Engineer: How does a nanobody grip a surface where greasy side chains sit among charged ones? The target is a response regulatory domain-containing protein, and its site combines helical isoleucines with lysines and acidic loops.

Target sequence: MTGKTIWVIDDDPIYQIIMKKIILKSDIFSSNTSFHNGKEAIDMLKKIILDNGSFPDIILLDIEMPVLDGWGFMEEIMLLKSQIYTNIQIYISSSSIAIEDKERAKNNPCISGYMCKPVTLNDLTKIAN

Starting nanobody: QVQLQESGGGLVQPGGSLRLSCAASGGSSRLFILSWVRQAPGEGREWVSSIIPDYDLTFYADSVKGRFTIARDNVKNTLYLLMDSLKSDDTAVYYCAKTDLSPSKATVTHWGQGTQVTVSS

Backbone model:
């Protein structure tokens, strides 16, 4: 267990359950929080800023979500960047292998990487280091 | 299109056993999650069990662990839920679900129509 914290931002209820089980089985993270869309996650980041709370170390971010999608989330986080005093590692997690999504992720300096669903134990080990 | 049809529900006494089946057809994805989810009267949906066939991984809710077994027949493309030591708390409509992890689209979960399981003395 590294003591790091992880957020999973994904609208699919089954995938969220499975990711919780995989994250728990990895025994890497001290906490795991689920958000169903980008808006819920942005609202929590704003609350953390206001309360001087702890930011997550890692975010697994889905692209295709209702309310606020993954790209919209990245736009919102850019507006908050000056108030986020830690380095949050954001990974795009998508079922798409579309080259345009990979290129878009590579071109955003706030995005640490891209991986296809499902995120595996091996993937979690790699990003935790 | 993904189509899911559950069967095997019924009335059983406490301590009894049932096997639910879900015939799955359609869909082009090679990577997916197959799940059982149940809904008791007046309750929200409760996840029961999942299998990721390509990874040979199975998952169970704590409430059913050790009593239920999820399995898949790859030849028949049929998902099963073997339920033993049934309790009145297991009374619910049981739904089969398939979560498509295909690279061509957003992650989507398709749902069956459900089969009723009633555990009553």
């Amino acid at each position: 267990m590294t003591g790091k914290t992880i957020w999973v931002i994904d609208d699919d209820p089954i995938y969220q359950i499975i990711m919780k089980k995989i994250i728990l089985k990895s025994d890497i993270f001290s906490s795991n929080t689920s958000f169903h869309n980008g808006k819920e996650a942005i609202d929590m980041l704003k609350k953390i800023i206001l309360d001087n709370g702890s930011f997550p170390d890692i975010i697994l971010l889905d692209i295709e979500m209702p309310v606020l999608d993954g790209w919209g989330f990245m736009e919102e986080i850019m507006l908050l960047k000056s108030q986020i005093y830690t380095n949050i590692q954001i990974y795009i997690s998508s079922s798409s292998i579309a080259i345009e999504d990979k290129e878009r992720a590579k071109n955003n300096p706030c995005i640490s990487g891209y991986m296809c669903k499902p995120v595996t134990l091996n993937d979690l080990t790699k990003i935790a280091n | 299109q993904v189509q899911l049809q559950e069967s095997g529900g019924g009335l059983v006494q406490p301590g009894g056993s049932l096997r639910l089946s879900c015939a799955a057809s359609g869909g082009s994805s090679r990577l997916f999650i197959l799940s059982w989810v149940r809904q008791a009267p007046g309750e929200g949906r409760e996840w029961v069990s999942s299998i990721i066939p390509d990874y040979d991984l199975t998952f169970y809710a704590d409430s059913v662990k050790g009593r239920f077994t999820i399995a898949r027949d790859n030849v028949k493309n049929t998902l099963y839920l073997l339920m033993d030591s049934l309790k009145s708390d297991d009374t619910a409509v049981y739904y089969c679900a398939k979560t498509d992890l295909s690279p061509s689209k957003a992650t989507v979960t398709h749902w069956g129509q459900g089969t009723q399981v009633t555990v009553s003395s």

Analyst: It has to cover the nonpolar patches without stranding charges away from water. All structures and binding outcomes here are computed predictions, not measurements. Numbering runs sequentially along each chain, not by an antibody scheme.

Engineer: The first step swaps in Ser35Asp, Ser50Asn and Leu101Val on the binder. Ser35 grazes target Ile14, Ser50 rests on target Ile18, and Leu101 in CDR3 covers target Lys117 and Pro118. What happens?

Analyst: This is predicted to impair binding severely, with no reliable pose. Placing a carboxylate beside an isoleucine may be costly, as may shortening the leucine.

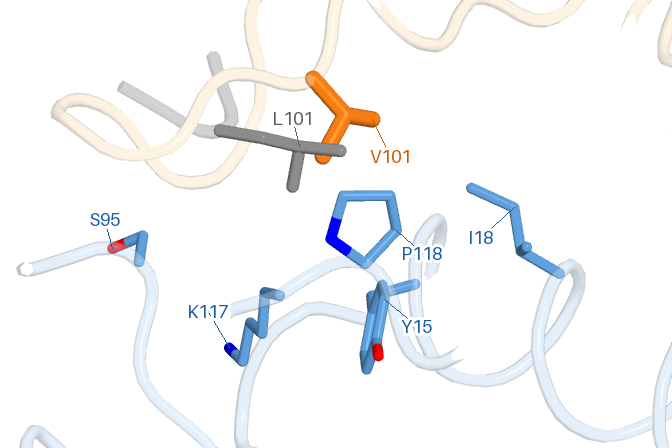
Leu101Val is shown near target Lys117 and Pro118, with the old side chain gray, the new one orange and target residues blue. Dashes in these pictures mark polar contacts in a single prediction; the text counts only contacts that most of the models share.

Engineer: What about Pro103Gly and Thr107Arg in CDR3? Pro103 lies against target Ile97, while Thr107 touches target Asp12 and hydrogen-bonds to target Lys117.

Analyst: The pair is expected to reduce affinity sharply, and no dependable complex emerges. Glycine may loosen the loop, and arginine could repel that lysine.

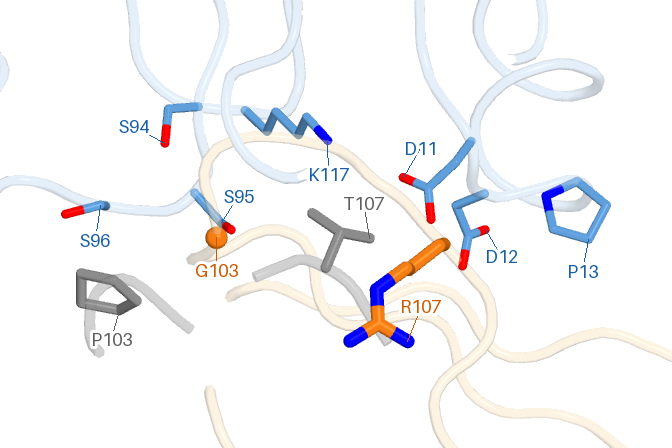
Thr107Arg and Pro103Gly are overlaid on the parent pose near target Asp12 and Lys117.

Engineer: Next come Thr99Arg, Leu101His and Val108His. Thr99 sits on target Ile14, Leu101 on target Lys117 and Pro118, and Val108 brushes target Asp12.

Analyst: They are predicted to be very harmful. The binder's placement becomes uncertain, perhaps because large polar groups suit the mostly nonpolar contacts poorly.

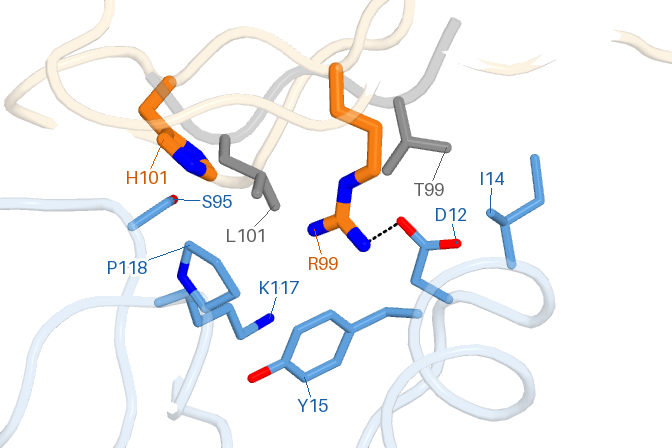
Leu101His and Thr99Arg appear with target Ile14, Lys117 and Pro118.

Engineer: Suppose Leu101Val, over target Lys117 and Pro118, joins Ile33Met and Ala106Arg? Ile33 in CDR1 contacts target Ile14 and Ile18, and Ala106 meets target Glu64.

Analyst: That is computed to be strongly unfavorable. Met33 keeps only target Ile18, Val101 touches target Tyr15 and Pro118, and Arg106 forms a salt bridge with target Asp11. The binder shifts, gaining contacts through its Ile52 and Tyr55 but pulling its Trp47 off target Ile17 and Lys21. The gains apparently fail to repay the disruption.

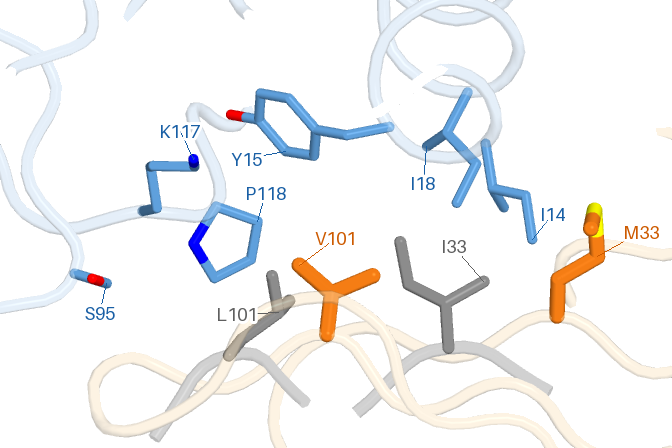
Leu101Val and Ile33Met appear with target Ile14, Tyr15, Ile18 and Pro118.

Engineer: And Leu101Ile with Pro103Gly, where leucine covers target Lys117 and Pro118 and proline meets target Ile97?

Analyst: These swaps are predicted to be highly damaging, leaving no trustworthy pose. Isoleucine branches closer to the backbone and may fit differently, though the glycine alone could be responsible.

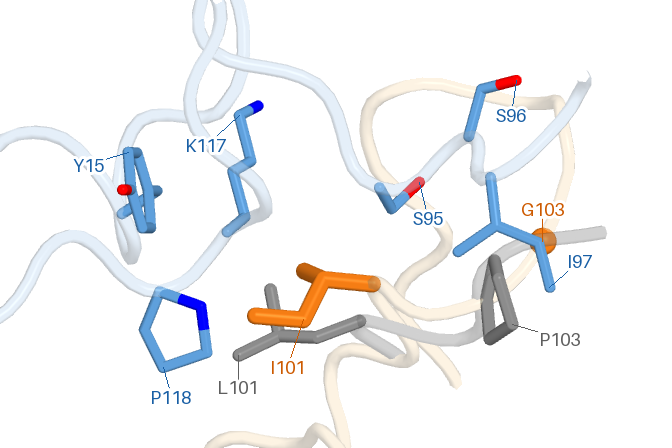
Leu101Ile and Pro103Gly are drawn beside target Ile97, Lys117 and Pro118.

Engineer: What if Leu101Ile and Pro103Gly come with Thr99Gly, which removes the side chain resting on target Ile14?

Analyst: This too is expected to reduce affinity greatly against the parent sequence. The pose is unresolved, possibly because the glycines make CDR3 too flexible.

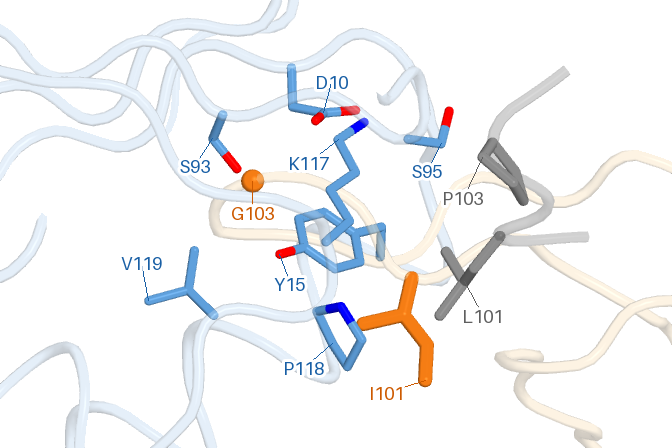
Leu101Ile and Pro103Gly are superimposed on the parent pose near target Tyr15, Lys117 and Pro118.

Engineer: Consider Phe59Leu and Thr107Tyr. Phe59 in CDR2 spans target Ile18, Lys21 and Ile22, and Thr107 engages target Asp12 and Lys117.

Analyst: Together they are predicted to impair binding heavily, with no convincing arrangement. Leucine probably covers less of the helix, and tyrosine may crowd the threonine's space.

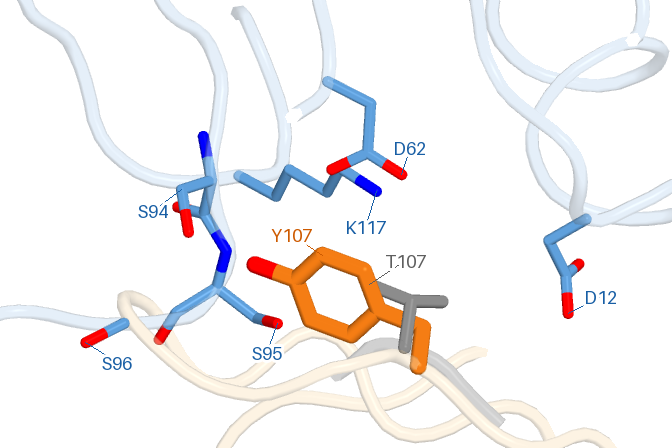
Thr107Tyr is laid onto the parent pose near target Asp12 and Lys117.

Engineer: How do Ser35His and Val108Ala fare? The old residues only skim target Ile14 and Asp12, respectively.

Analyst: The step is computed to be very unfavorable, and the docking is uncertain. Such faint contacts hardly explain it, although histidine may be too bulky there.

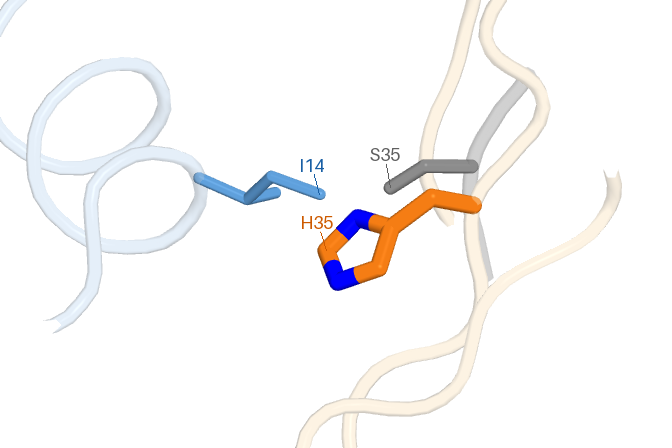
Ser35His is shown beside target Ile14.

Engineer: Take Ile52Leu and Phe59Tyr. Ile52 just reaches target Ile18, while Phe59 lies across target Ile18, Lys21 and Ile22.

Analyst: They are predicted to be severely harmful, with no credible pose. The added hydroxyl may be awkward to bury, or the altered branching may disturb CDR2. The starting design remains the parent sequence.

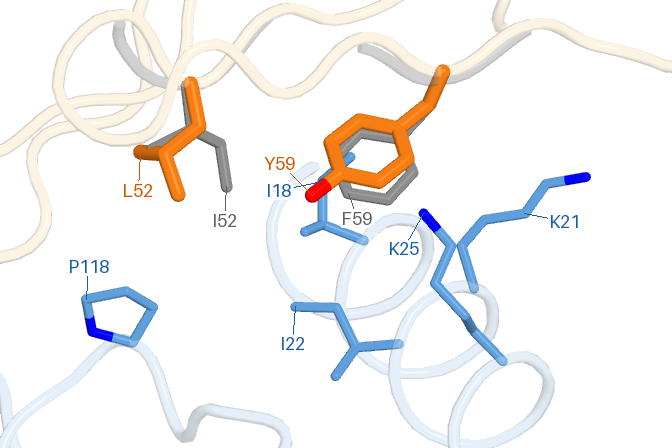
Phe59Tyr and Ile52Leu are overlaid on the parent pose by target Ile18, Lys21 and Ile22.

Engineer: What of Tyr55Arg, Pro103Thr and Val108Lys? Tyr55 leans on target Pro118 and Thr120, Pro103 on target Ile97, and Val108 grazes target Asp12.

Analyst: This set is predicted to improve binding and becomes the parent sequence. Thr103 makes a backbone hydrogen bond to target Ser95, Arg55 has no stable partner, and Lys108 only brushes target Asp12. Elsewhere, binder Asp62 gains a salt bridge with target Lys21. The new polar bonds may help, as may positive charge near the acidic loops, but no single swap can take the credit.

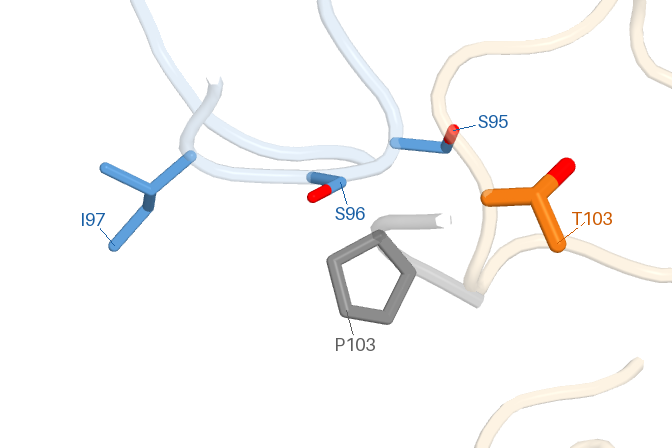
Pro103Thr appears with target Ser95, Ser96 and Ile97.

Engineer: On that parent sequence, what do Phe59Leu and Thr99His do? Phe59 covers target Ile18, Lys21 and Ile22, and Thr99 now lightly touches target Asp12 and Ile14.

Analyst: They are expected to reduce affinity substantially. His99 hydrogen-bonds to target Asp12 and rests on target Ile14, but Leu59 retains only target Ile18. Binder Tyr60 and Thr103 also lose backbone hydrogen bonds to the target. A looser hold on the helix plausibly outweighs the histidine's gains.

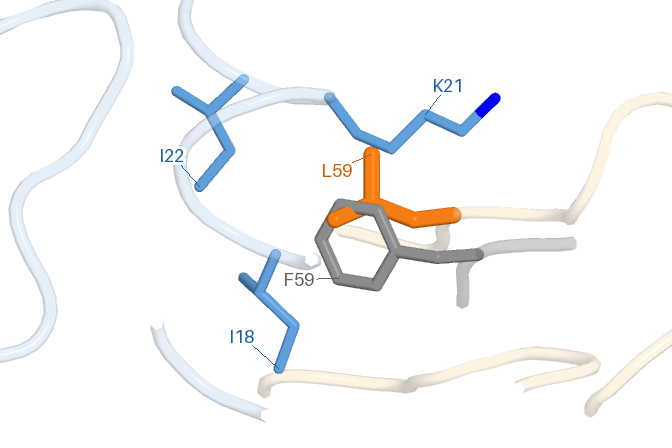
Phe59Leu is shown against target Ile18, Lys21 and Ile22.

Engineer: Then Ser50Ala, Ser102Gly and Thr109Arg? Ser50 skims target Ile14 and Ile18, Ser102 skims target Ser95, and Thr109 hydrogen-bonds to target Asp12.

Analyst: The combination is predicted to be very damaging. Ala50 and Gly102 make little contact, while Arg109 forms a salt bridge with target Asp12 and lies on target Pro13 and Ile14. However, binder Ile33 leaves target Ile14, Ala106 leaves target Glu64, and Thr107 loses its hydrogen bond to target Lys117. Accommodating arginine may displace its neighbors.

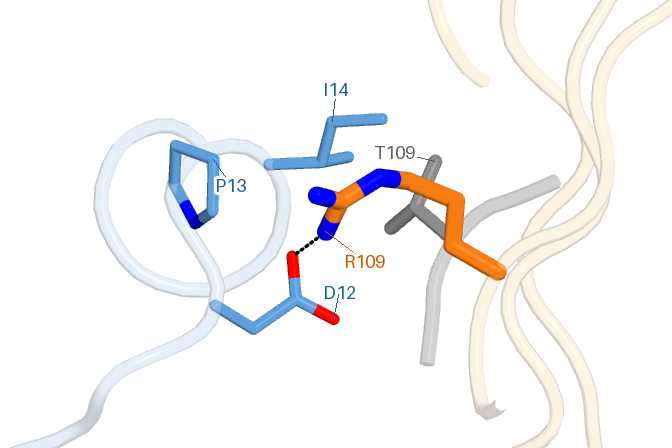
Thr109Arg is drawn with target Asp12, Pro13 and Ile14.

Engineer: How about Leu31Ile and Ala106Leu? Leu31 in CDR1 sits on target Pro118, and Ala106 on target Glu64.

Analyst: These are expected to enhance affinity, and both enter the parent sequence. Leu106 stretches across target Glu64, Met65 and Pro66, whereas Ile31 makes only glancing contacts. Binder Lys108 now forms salt bridges with target Asp11 and Asp62, and binder Arg55 reaches target Pro118, although Thr107 lets go of target Asp12 and Lys117. Broader packing and charge pairing likely outweigh that loss, though neither swap is isolated.

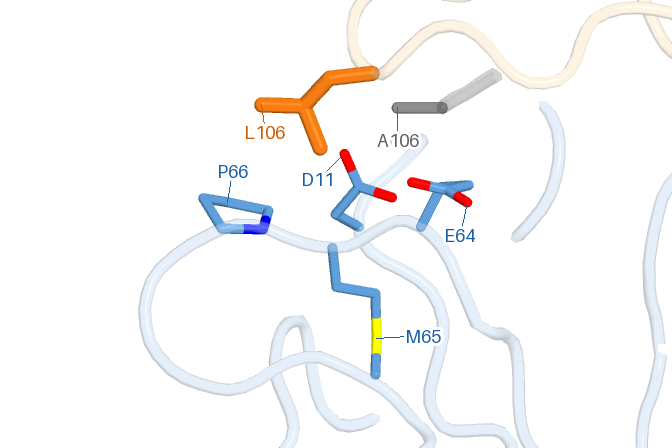
Ala106Leu appears with target Glu64, Met65 and Pro66.

Engineer: What follows from Arg55His, Ser102His and Thr109Val? Arg55 touches target Pro118, Ser102 brushes target Ser95 through Ile97, and Thr109 hydrogen-bonds to target Asp12.

Analyst: The step is computed to be unfavorable. His55 keeps target Pro118 and His102 makes only marginal contacts. Val109 lacks the hydroxyl that bonds to target Asp12, a plausible cost, and binder Ile33 slips off target Ile14.

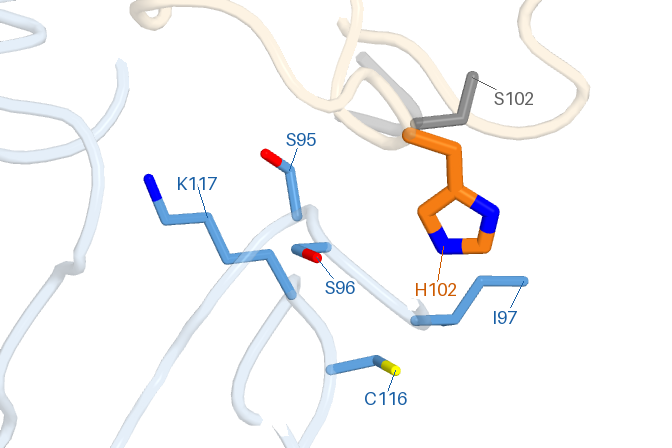
Ser102His is shown near target Ser95, Cys116 and Lys117.

Engineer: And Arg55Tyr, Ser102Lys and Lys108Val? Arg55 rests on target Pro118 and Ser102 grazes the target's Ser95 loop. Lys108 pairs with target Asp11 and Asp62 and hydrogen-bonds to the backbone of target Glu64, though it lies near the like-charged target Lys117.

Analyst: This is predicted to impair binding drastically, with no reliable pose, even though two swaps restore starting residues. Losing the salt bridges is a likely cause, and Lys102 might also repel target Lys117.

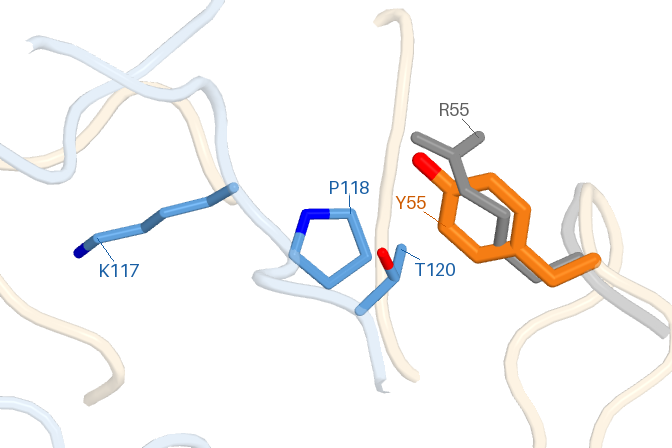
Arg55Tyr is superimposed on the parent pose near target Lys117, Pro118 and Thr120.

Engineer: Which design is best overall?

Analyst: The one carrying Leu31Ile, Tyr55Arg, Pro103Thr, Ala106Leu and Val108Lys. Together these are predicted to improve binding greatly over the start, with a confidently modelled interface.

Final sequence: QVQLQESGGGLVQPGGSLRLSCAASGGSSRIFILSWVRQAPGEGREWVSSIIPDRDLTFYADSVKGRFTIARDNVKNTLYLLMDSLKSDDTAVYYCAKTDLSTSKLTKTHWGQGTQVTVSS

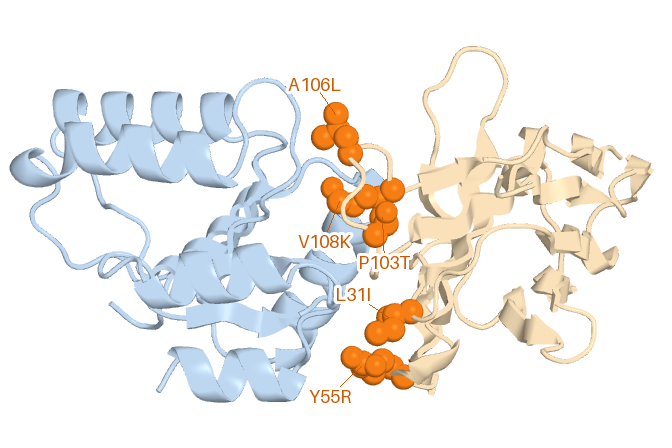
The final complex shows the target in pale blue and the binder in pale orange, with side chains that differ from the start as orange spheres.

Engineer: So what does this target want from a binder?

Analyst: The predictions favor nonpolar cover for the target's helix from Ile14 to Ile22, supplied by binder Ile33, Trp47 and Phe59, with binder Leu101 against target Tyr15, Lys117 and Pro118. At the acidic loops, they favor a larger aliphatic group at binder position 106, a lysine at 108 and a small hydrogen-bond donor at 109. Binder Asp62 and a backbone bond from binder Tyr60 secure target Lys21.

They disfavor replacing binder Phe59 or Leu101, even conservatively, adding glycine to CDR3, or enlarging binder positions 35, 99 and 107, although each of those swaps comes only alongside others. A new salt bridge appears to be a poor trade when packing on the helix is lost with it.